The site addressed here on Methylobacterium thymidine phosphorylase mixes nonpolar helical side chains with arginines, glutamates and loop backbone. A binder must therefore cover hydrophobic surface without leaving the neighboring polar groups short of partners. All structures and binding outcomes below were computed, and none was measured.

Target sequence: MTTISVQQFCNHAVSAGTISDEDLLVLKREVLPDGLMSREDADLLIALERAVIGSDAFADFLVASVVDFAVWGSRPTGYIDRDVAAWLAASLSGRDGPSAVGARIAMEVVREAESSAESLVAFALEANRRVRDTAQAPRMTFALAA

Starting minibinder, 87 residues: DSEEEIYLFLFSILEHAHNGFREAKFSGKSSKEEVNRRRSKFRYNLKLFKHYFPDEIDVDVDKLSDDEMFELYDKLRESMIEKYFNA

Predicted starting complex, target first:
């Protein structure tokens, strides 16, 4: 069975413009059978969510995967220190601030962790506020910023 | 209202931590390590709430017993209901 990298998966999904149910099965079974193993791979999937149309099922999987990696994949486990908080805030923000899914990831990390750096809590609060405000505002042209 | 949004967001996280600790402590099914971990998480989230709303909590949370933390939570819940759900 051929190993498929996160980068290869993302290239396919970007070309298609969407993540199908079949793509999600490939992601779970062939790309991430052991979950996320690096910040680089997490960054790619987070960016993918902003770039293409995915299902609620993809969003749920992405949230669970990133939360598990951030909280339990870093030492000391269960704790979000300032370094992890800074990485996560940068990755979720992209050029135009976090998506609704990105804001959800931030909240779920804070909820899952035993404790978190205050910077991540502040980020989660602001991310959720910005998502709400953006949903009520005129369309911005994020494609031009890429 | 941004103050209300912050309040309710942080309260939801606090409520999750409270419920998790109460269940672990009183179920009789959780290990001592799990109970201790959930206690620490609940205490941390009380301290986090105090950081954002210092007028709501005027005690040193690190010095509270389990029962005192539960009483504090109950007071905060009543305050939350009165502020945002009292018609």
């Amino acid at each position: 069975m051929t190993t498929i990298s996160v980068q290869q998966f993302c290239n396919h999904a970007v070309s298609a413009g969407t993540i199908s149910d079949e793509d999600l099965l490939v992601l779970k079974r062939e790309v991430l059978p052991d979950g996320l193993m690096s910040r680089e791979d997490a960054d790619l999937l987070i960016a993918l969510e902003r770039a293409v149309i995915g299902s609620d099922a993809f969003a749920d999987f992405l949230v669970a995967s990133v939360v598990d990696f951030a909280v339990w994949g870093s030492r000391p486990t269960g704790y979000i220190d300032r370094d992890v908080a800074a990485w996560l805030a940068a990755s979720l923000s992209g050029r135009d601030g976090p998506s609704a899914v990105g804001a959800r990831i931030a909240m779920e990390v804070v909820r899952e962790a035993e404790s978190s750096a205050e910077s991540l809590v502040a980020f989660a609060l602001e991310a959720n506020r910005r998502v709400r405000d953006t949903a009520q505002a005129p369309r911005m042209t994020f494609a031009l910023a890429a | 209202d941004s103050e209300e949004e912050i309040y309710l967001f942080l309260f939801s996280i606090l409520e999750h931590a409270h419920n998790g600790f109460r269940e672990a402590k009183f179920s009789g099914k959780s290990s001592k390590e799990e109970v201790n971990r959930r206690r620490s998480k609940f205490r941390y989230n009380l301290k986090l709430f105090k950081h954002y709303f210092p007028d709501e909590i005027d005690v040193d949370v690190d010095k509270l017993s389990d029962d005192e933390m539960f009483e504090l939570y109950d007071k905060l819940r009543e305050s939350m209901i009165e502020k945002y759900f009292n018609a």

Each variant was built on, and compared with, the best design so far, called the template.

The Y44Q/L48Q variant was predicted to bind more weakly than the starting design. On the binder's second helix, Y44 had rested against target S115 and hydrogen-bonded to the S116 backbone, while L48 covered target V121. The variant could not be placed reliably. The glutamines probably offered too little nonpolar surface, although their effects were not separated.

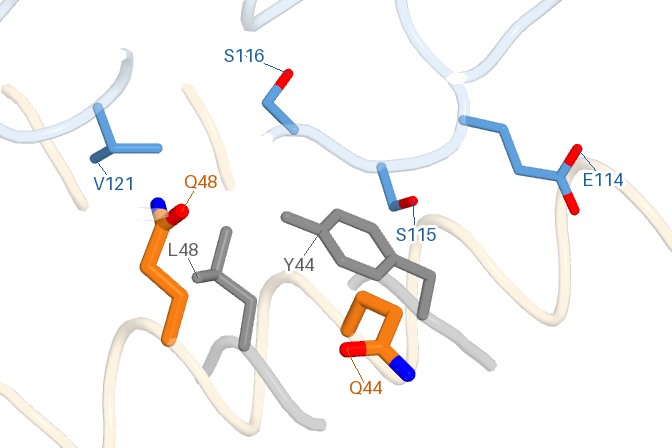
Y44Q/L48Q near target S115, S116 and V121, with old side chains in gray, new ones in orange and target residues in blue. The close-ups each come from a single predicted structure, whose polar contacts are dashed; the text goes by what most predictions agree on, which may be fewer bonds.

I13V was expected to bind about as tightly as the template and was not retained. I13, on the first helix, had touched target V110. Valine keeps the branched, nonpolar character with one carbon fewer, but its contacts were uncertain.

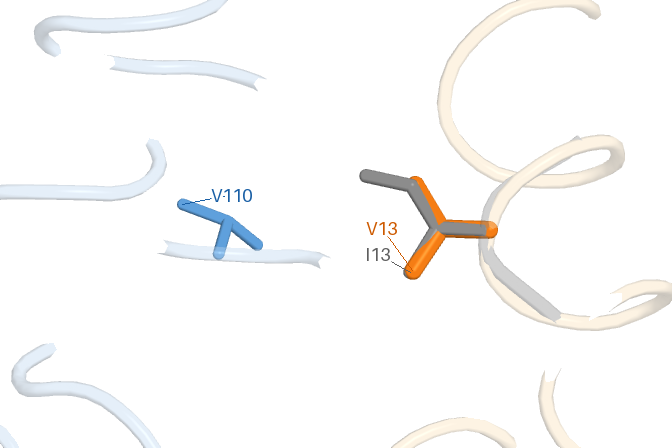
I13V near target V110, with the variant overlaid on the earlier pose.

With S2D/E5D/F9Y/S40N, predicted affinity rose, and this variant became the template. Y9 kept the phenylalanine's contacts with target M107 and L125 and added a hydrogen bond to the M107 backbone. D2 gained a salt bridge to target R132 and contact with R129, while D5 preserved the existing bridge to R132. N40 only grazed target E114. Elsewhere, binder H16 gained a hydrogen bond to target R111, and binder I13 left target V110. The added polar pairings plausibly helped, but no substitution could be credited alone.

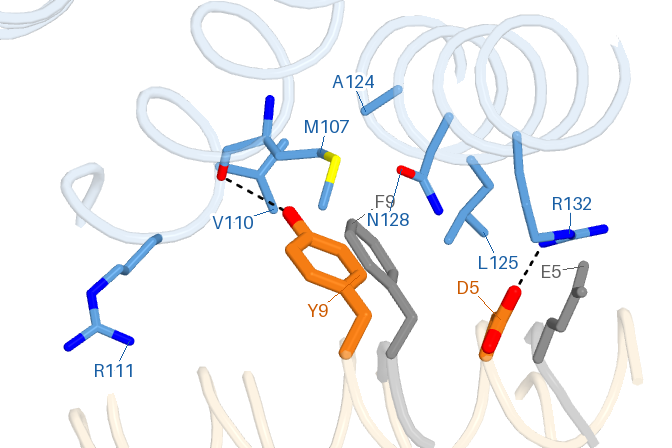
F9Y and E5D with target residues including M107, L125 and R132.

Overall, Y9W/Y52M bound more weakly in the prediction and had no dependable placement. It removed the tyrosine bonded to the target M107 backbone and another that covered target V121 and L125. Tryptophan may have been unable to reproduce that bond, or methionine to replace a flat ring.

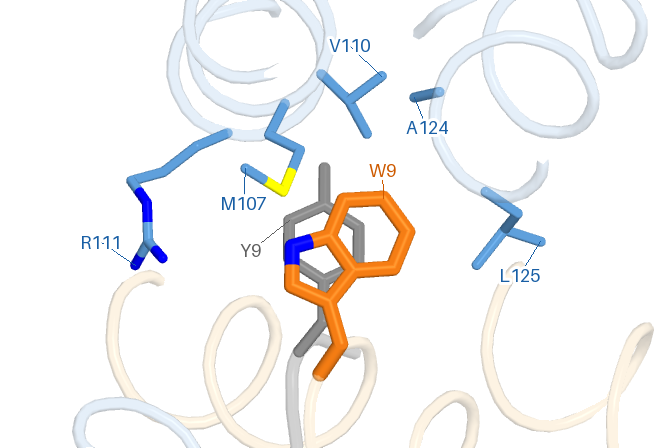
Y9W beside target M107, R111 and L125.

D5E was expected to match the template in binding strength, so D5 stayed. Both acids formed a salt bridge with target R132, suggesting that the flexible arginine accommodated either length.

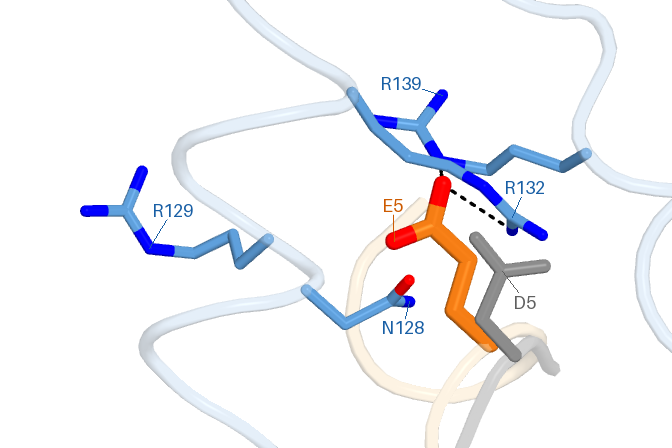
D5E beside target N128, R129, R132 and R139.

For I6F/L48M, computed affinity fell sharply. Binder I6 had contacted target V121's helical neighbor L125, and binder L48 had contacted V121 itself. No reliable complex emerged. A bulkier ring or a longer, unbranched chain may have fitted this nonpolar patch poorly.

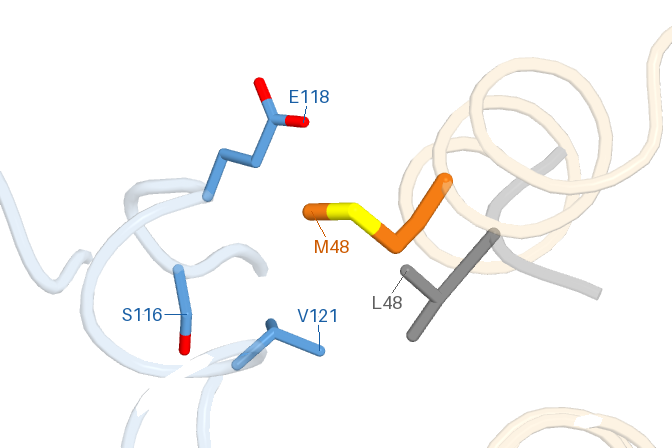
L48M near target S116, E118 and V121.

The I13Q/R37K variant was modelled as binding far more weakly, with its position unresolved. In the template, I13 lay against target R111 and R37 formed a salt bridge with target E114. Glutamine added polarity, while lysine kept the charge but changed its reach and hydrogen-bonding geometry. Either could have been responsible.

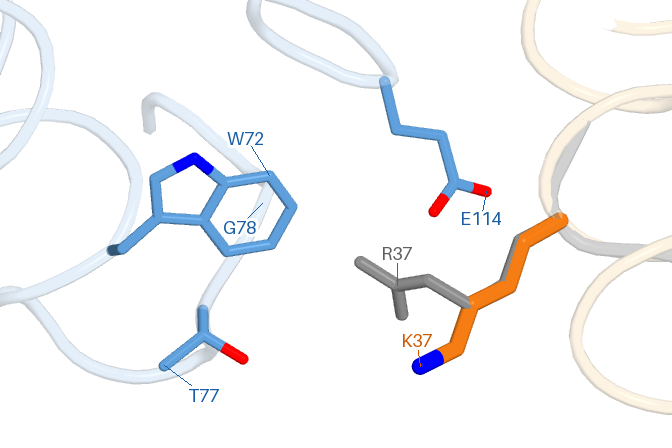
R37K near target W72, T77, G78 and E114, overlaid on the earlier pose.

Y9L/H16D/K41M/L48F was expected to bind much less tightly than the template, and its contacts could not be assigned. It replaced three hydrogen-bonding residues: Y9 had bonded to the target M107 backbone, H16 to target R111, and K41 to the backbone of target R111 and E112. It also enlarged the side chain facing target V121. The loss could not be apportioned among these changes.

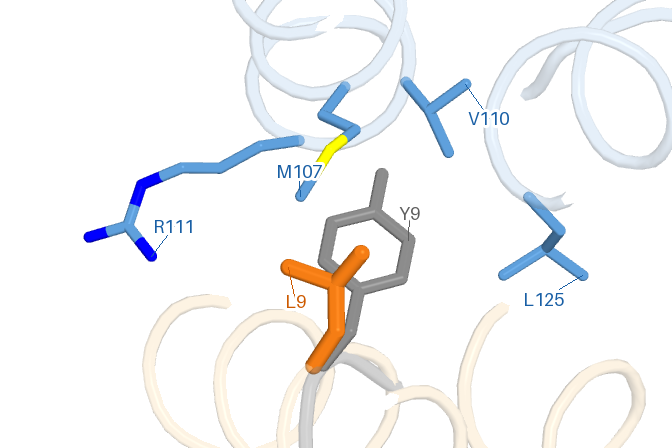
Y9L near target M107, R111 and L125, overlaid on the earlier pose.

Predicted affinity dropped steeply with Y9F/R37H, which yielded no trustworthy arrangement. Phenylalanine lacks the hydroxyl for bonding to the target M107 backbone, and a shorter, mostly neutral histidine would probably lose the salt bridge to target E114. Since the starting design had docked with F9, the missing hydroxyl was not necessarily the whole cause.

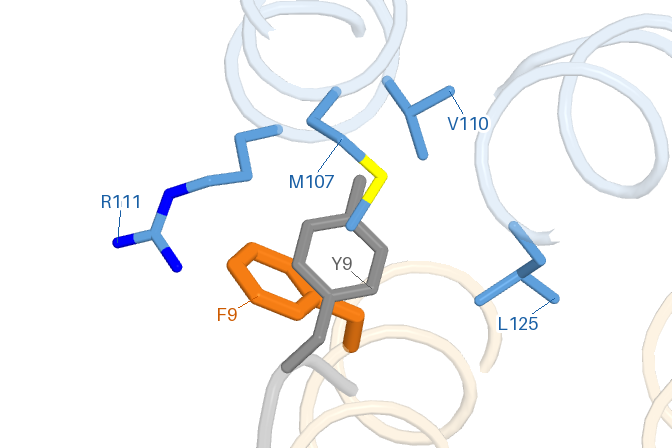
Y9F beside target M107, V110, R111 and L125.

All told, I13V/G20A/Y44F/R77Y was computed to bind far more weakly. It shortened the side chain against target R111 and removed the hydroxyl from the tyrosine bonded to the target S116 backbone. Binder G20 and R77 had made no consistent target contact, but replacing them could have affected the fold. Without a reliable pose, the cause remained open.

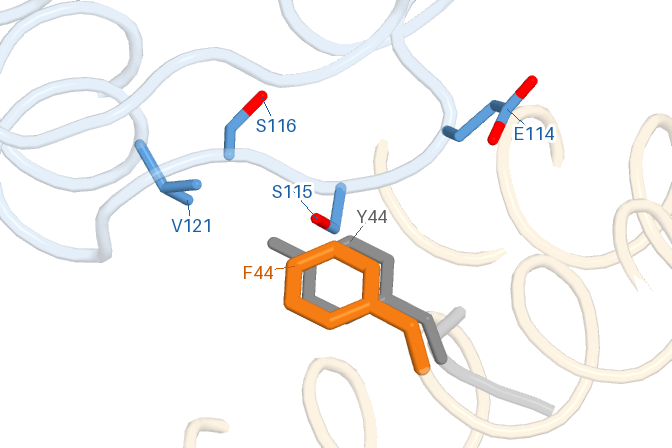
Y44F near target E114, S115, S116 and V121.

K41W was expected to bind much more tightly and became the template. Lysine had hydrogen-bonded to the backbone of target R111 and E112. Tryptophan instead bonded to the target E114 backbone and lay across S115, S116 and V121. Its broad ring and NH donor probably suited this junction of loop and nonpolar helix. The binder also shifted: Y9 reached target R111, S12 hydrogen-bonded to that arginine, and L10 met target L125, while binder I6 and H16 lost their respective contacts with L125 and R111.

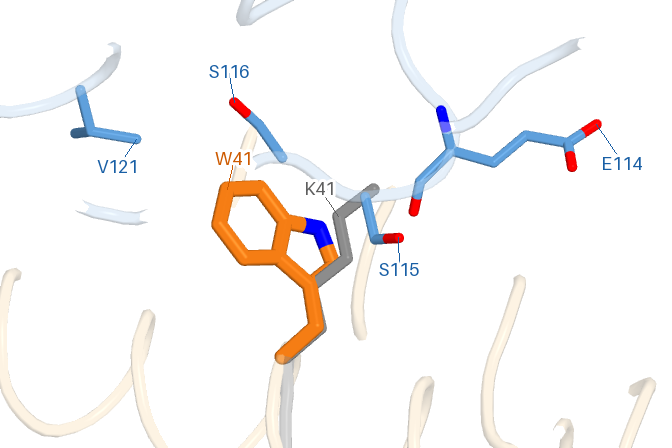
K41W with target E114, S115, S116 and V121, the old binder overlaid on the new pose.

On this template, I13V sharply lowered predicted affinity and left the placement uncertain. I13 had contacted both target V110 and R111, so the shifted interface may have depended more on its extra carbon than the starting design did.

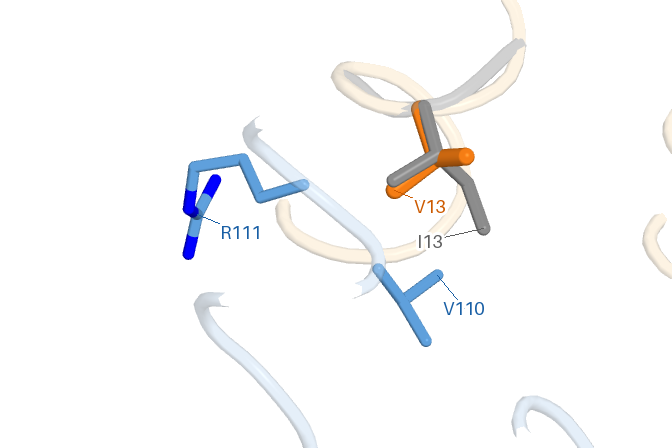
I13V near target V110 and R111, overlaid on the earlier pose.

The I6D/I13V variant was predicted to bind more strongly and was carried forward. The binder moved again, with V13 reaching both target V110 and R111. I6 had lacked a steady partner, and D6 only brushed target N128. Binder D5 lost its salt bridge to target R132, and W41 its bond to the target E114 backbone, so the contacts did not explain the gain. Comparison with I13V alone implicated I6D, perhaps through favoring a pose that accommodated valine.

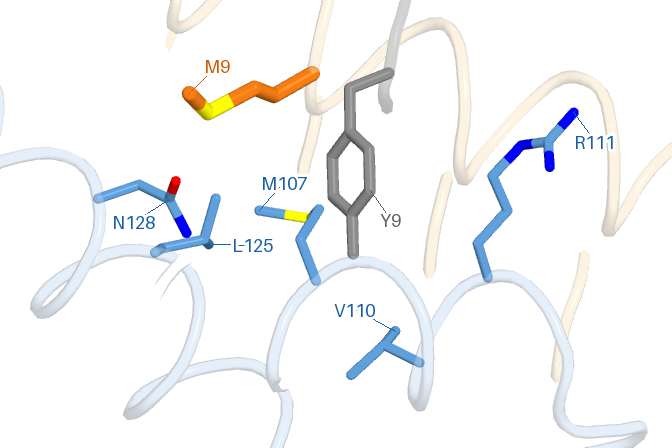
Y9M beside target M107, R111 and L125.

Between those two variants, Y9M had also been tested on the K41W template and was expected to bind far less tightly. Y9 had contacted target M107, R111 and L125 and hydrogen-bonded to the M107 backbone. Methionine offers neither ring nor hydroxyl, which may explain why no reliable complex formed.

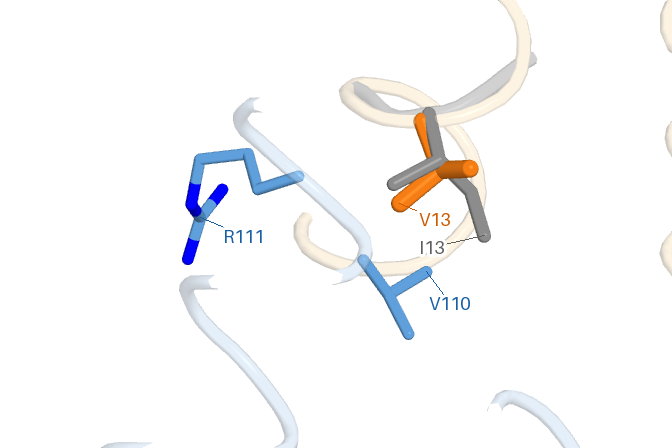
I13V, as part of I6D/I13V, beside target V110 and R111.

Predicted affinity stayed about level when H16Y/A87N was added to the I6D/I13V template, and neither substitution was kept. H16 had only skimmed target R111 and E112, whereas Y16 settled against R111, and binder R37 gained contact with target E114. Binder position 87 had no steady target contact in either form. The added contacts brought no evident benefit.

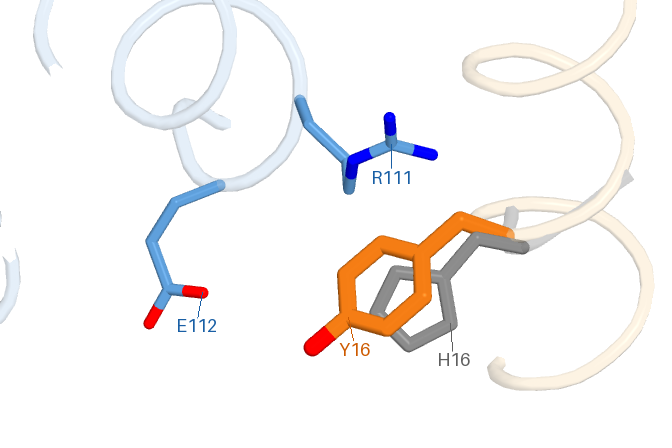
H16Y near target R111 and E112, the old binder overlaid on the new pose.

R38L/Y44F bound more strongly in the prediction and became the template. Y44 had by then lost its bond to the target S116 backbone and scarcely reached V121. After another shift, F44 lay against target E118 and V121, and W41 regained its bond to the target E114 backbone. L38 lightly touched target E114 and S115, where R38 had had no steady partner. The hydroxyl had plausibly become dispensable in this setting, although the two substitutions were not tested apart.

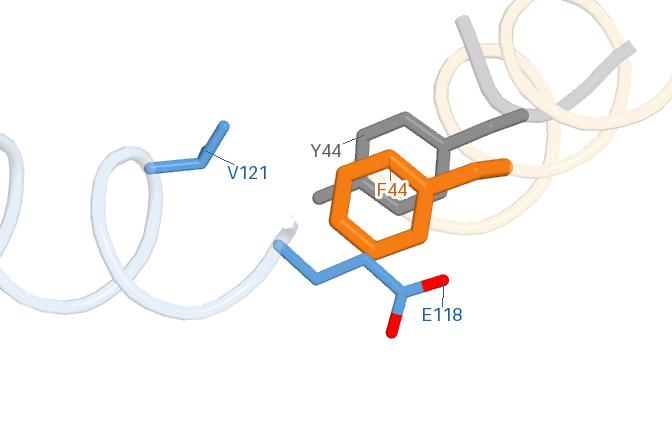
Y44F beside target E118 and V121.

The best design overall carried S2D/E5D/I6D/F9Y/I13V/R38L/S40N/K41W/Y44F and was predicted to bind far more strongly than the starting design, with a confidently modelled interface.

Final sequence: DDEEDDYLYLFSVLEHAHNGFREAKFSGKSSKEEVNRLRNWFRFNLKLFKHYFPDEIDVDVDKLSDDEMFELYDKLRESMIEKYFNA

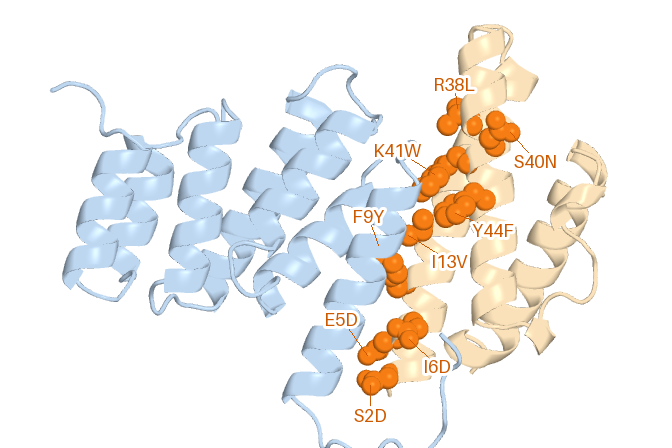
The final complex, with the target in pale blue, the binder in pale orange and side chains that differ from the start as orange spheres.

On the binder's first helix, the predictions favored acids at positions 2 and 6, both finally paired with target R132, and tyrosine at 9, which combined packing with a bond to the target M107 backbone. Binder S12 and H16 supplied hydrogen bonds around target R111, and a branched nonpolar residue at 13 covered target V110, its preferred size depending on the other substitutions. On the second helix, they favored tryptophan at 41 against the target E114–S116 loop and an aromatic ring at 44 near target V121, while binder L10, L48 and Y52 gathered around target L125. Every variant that replaced binder Y9, R37, L48 or Y52, or put glutamine at 13 or 44, was predicted to bind more weakly. The predictions thus argued against those substitutions, although only Y9M was tested alone.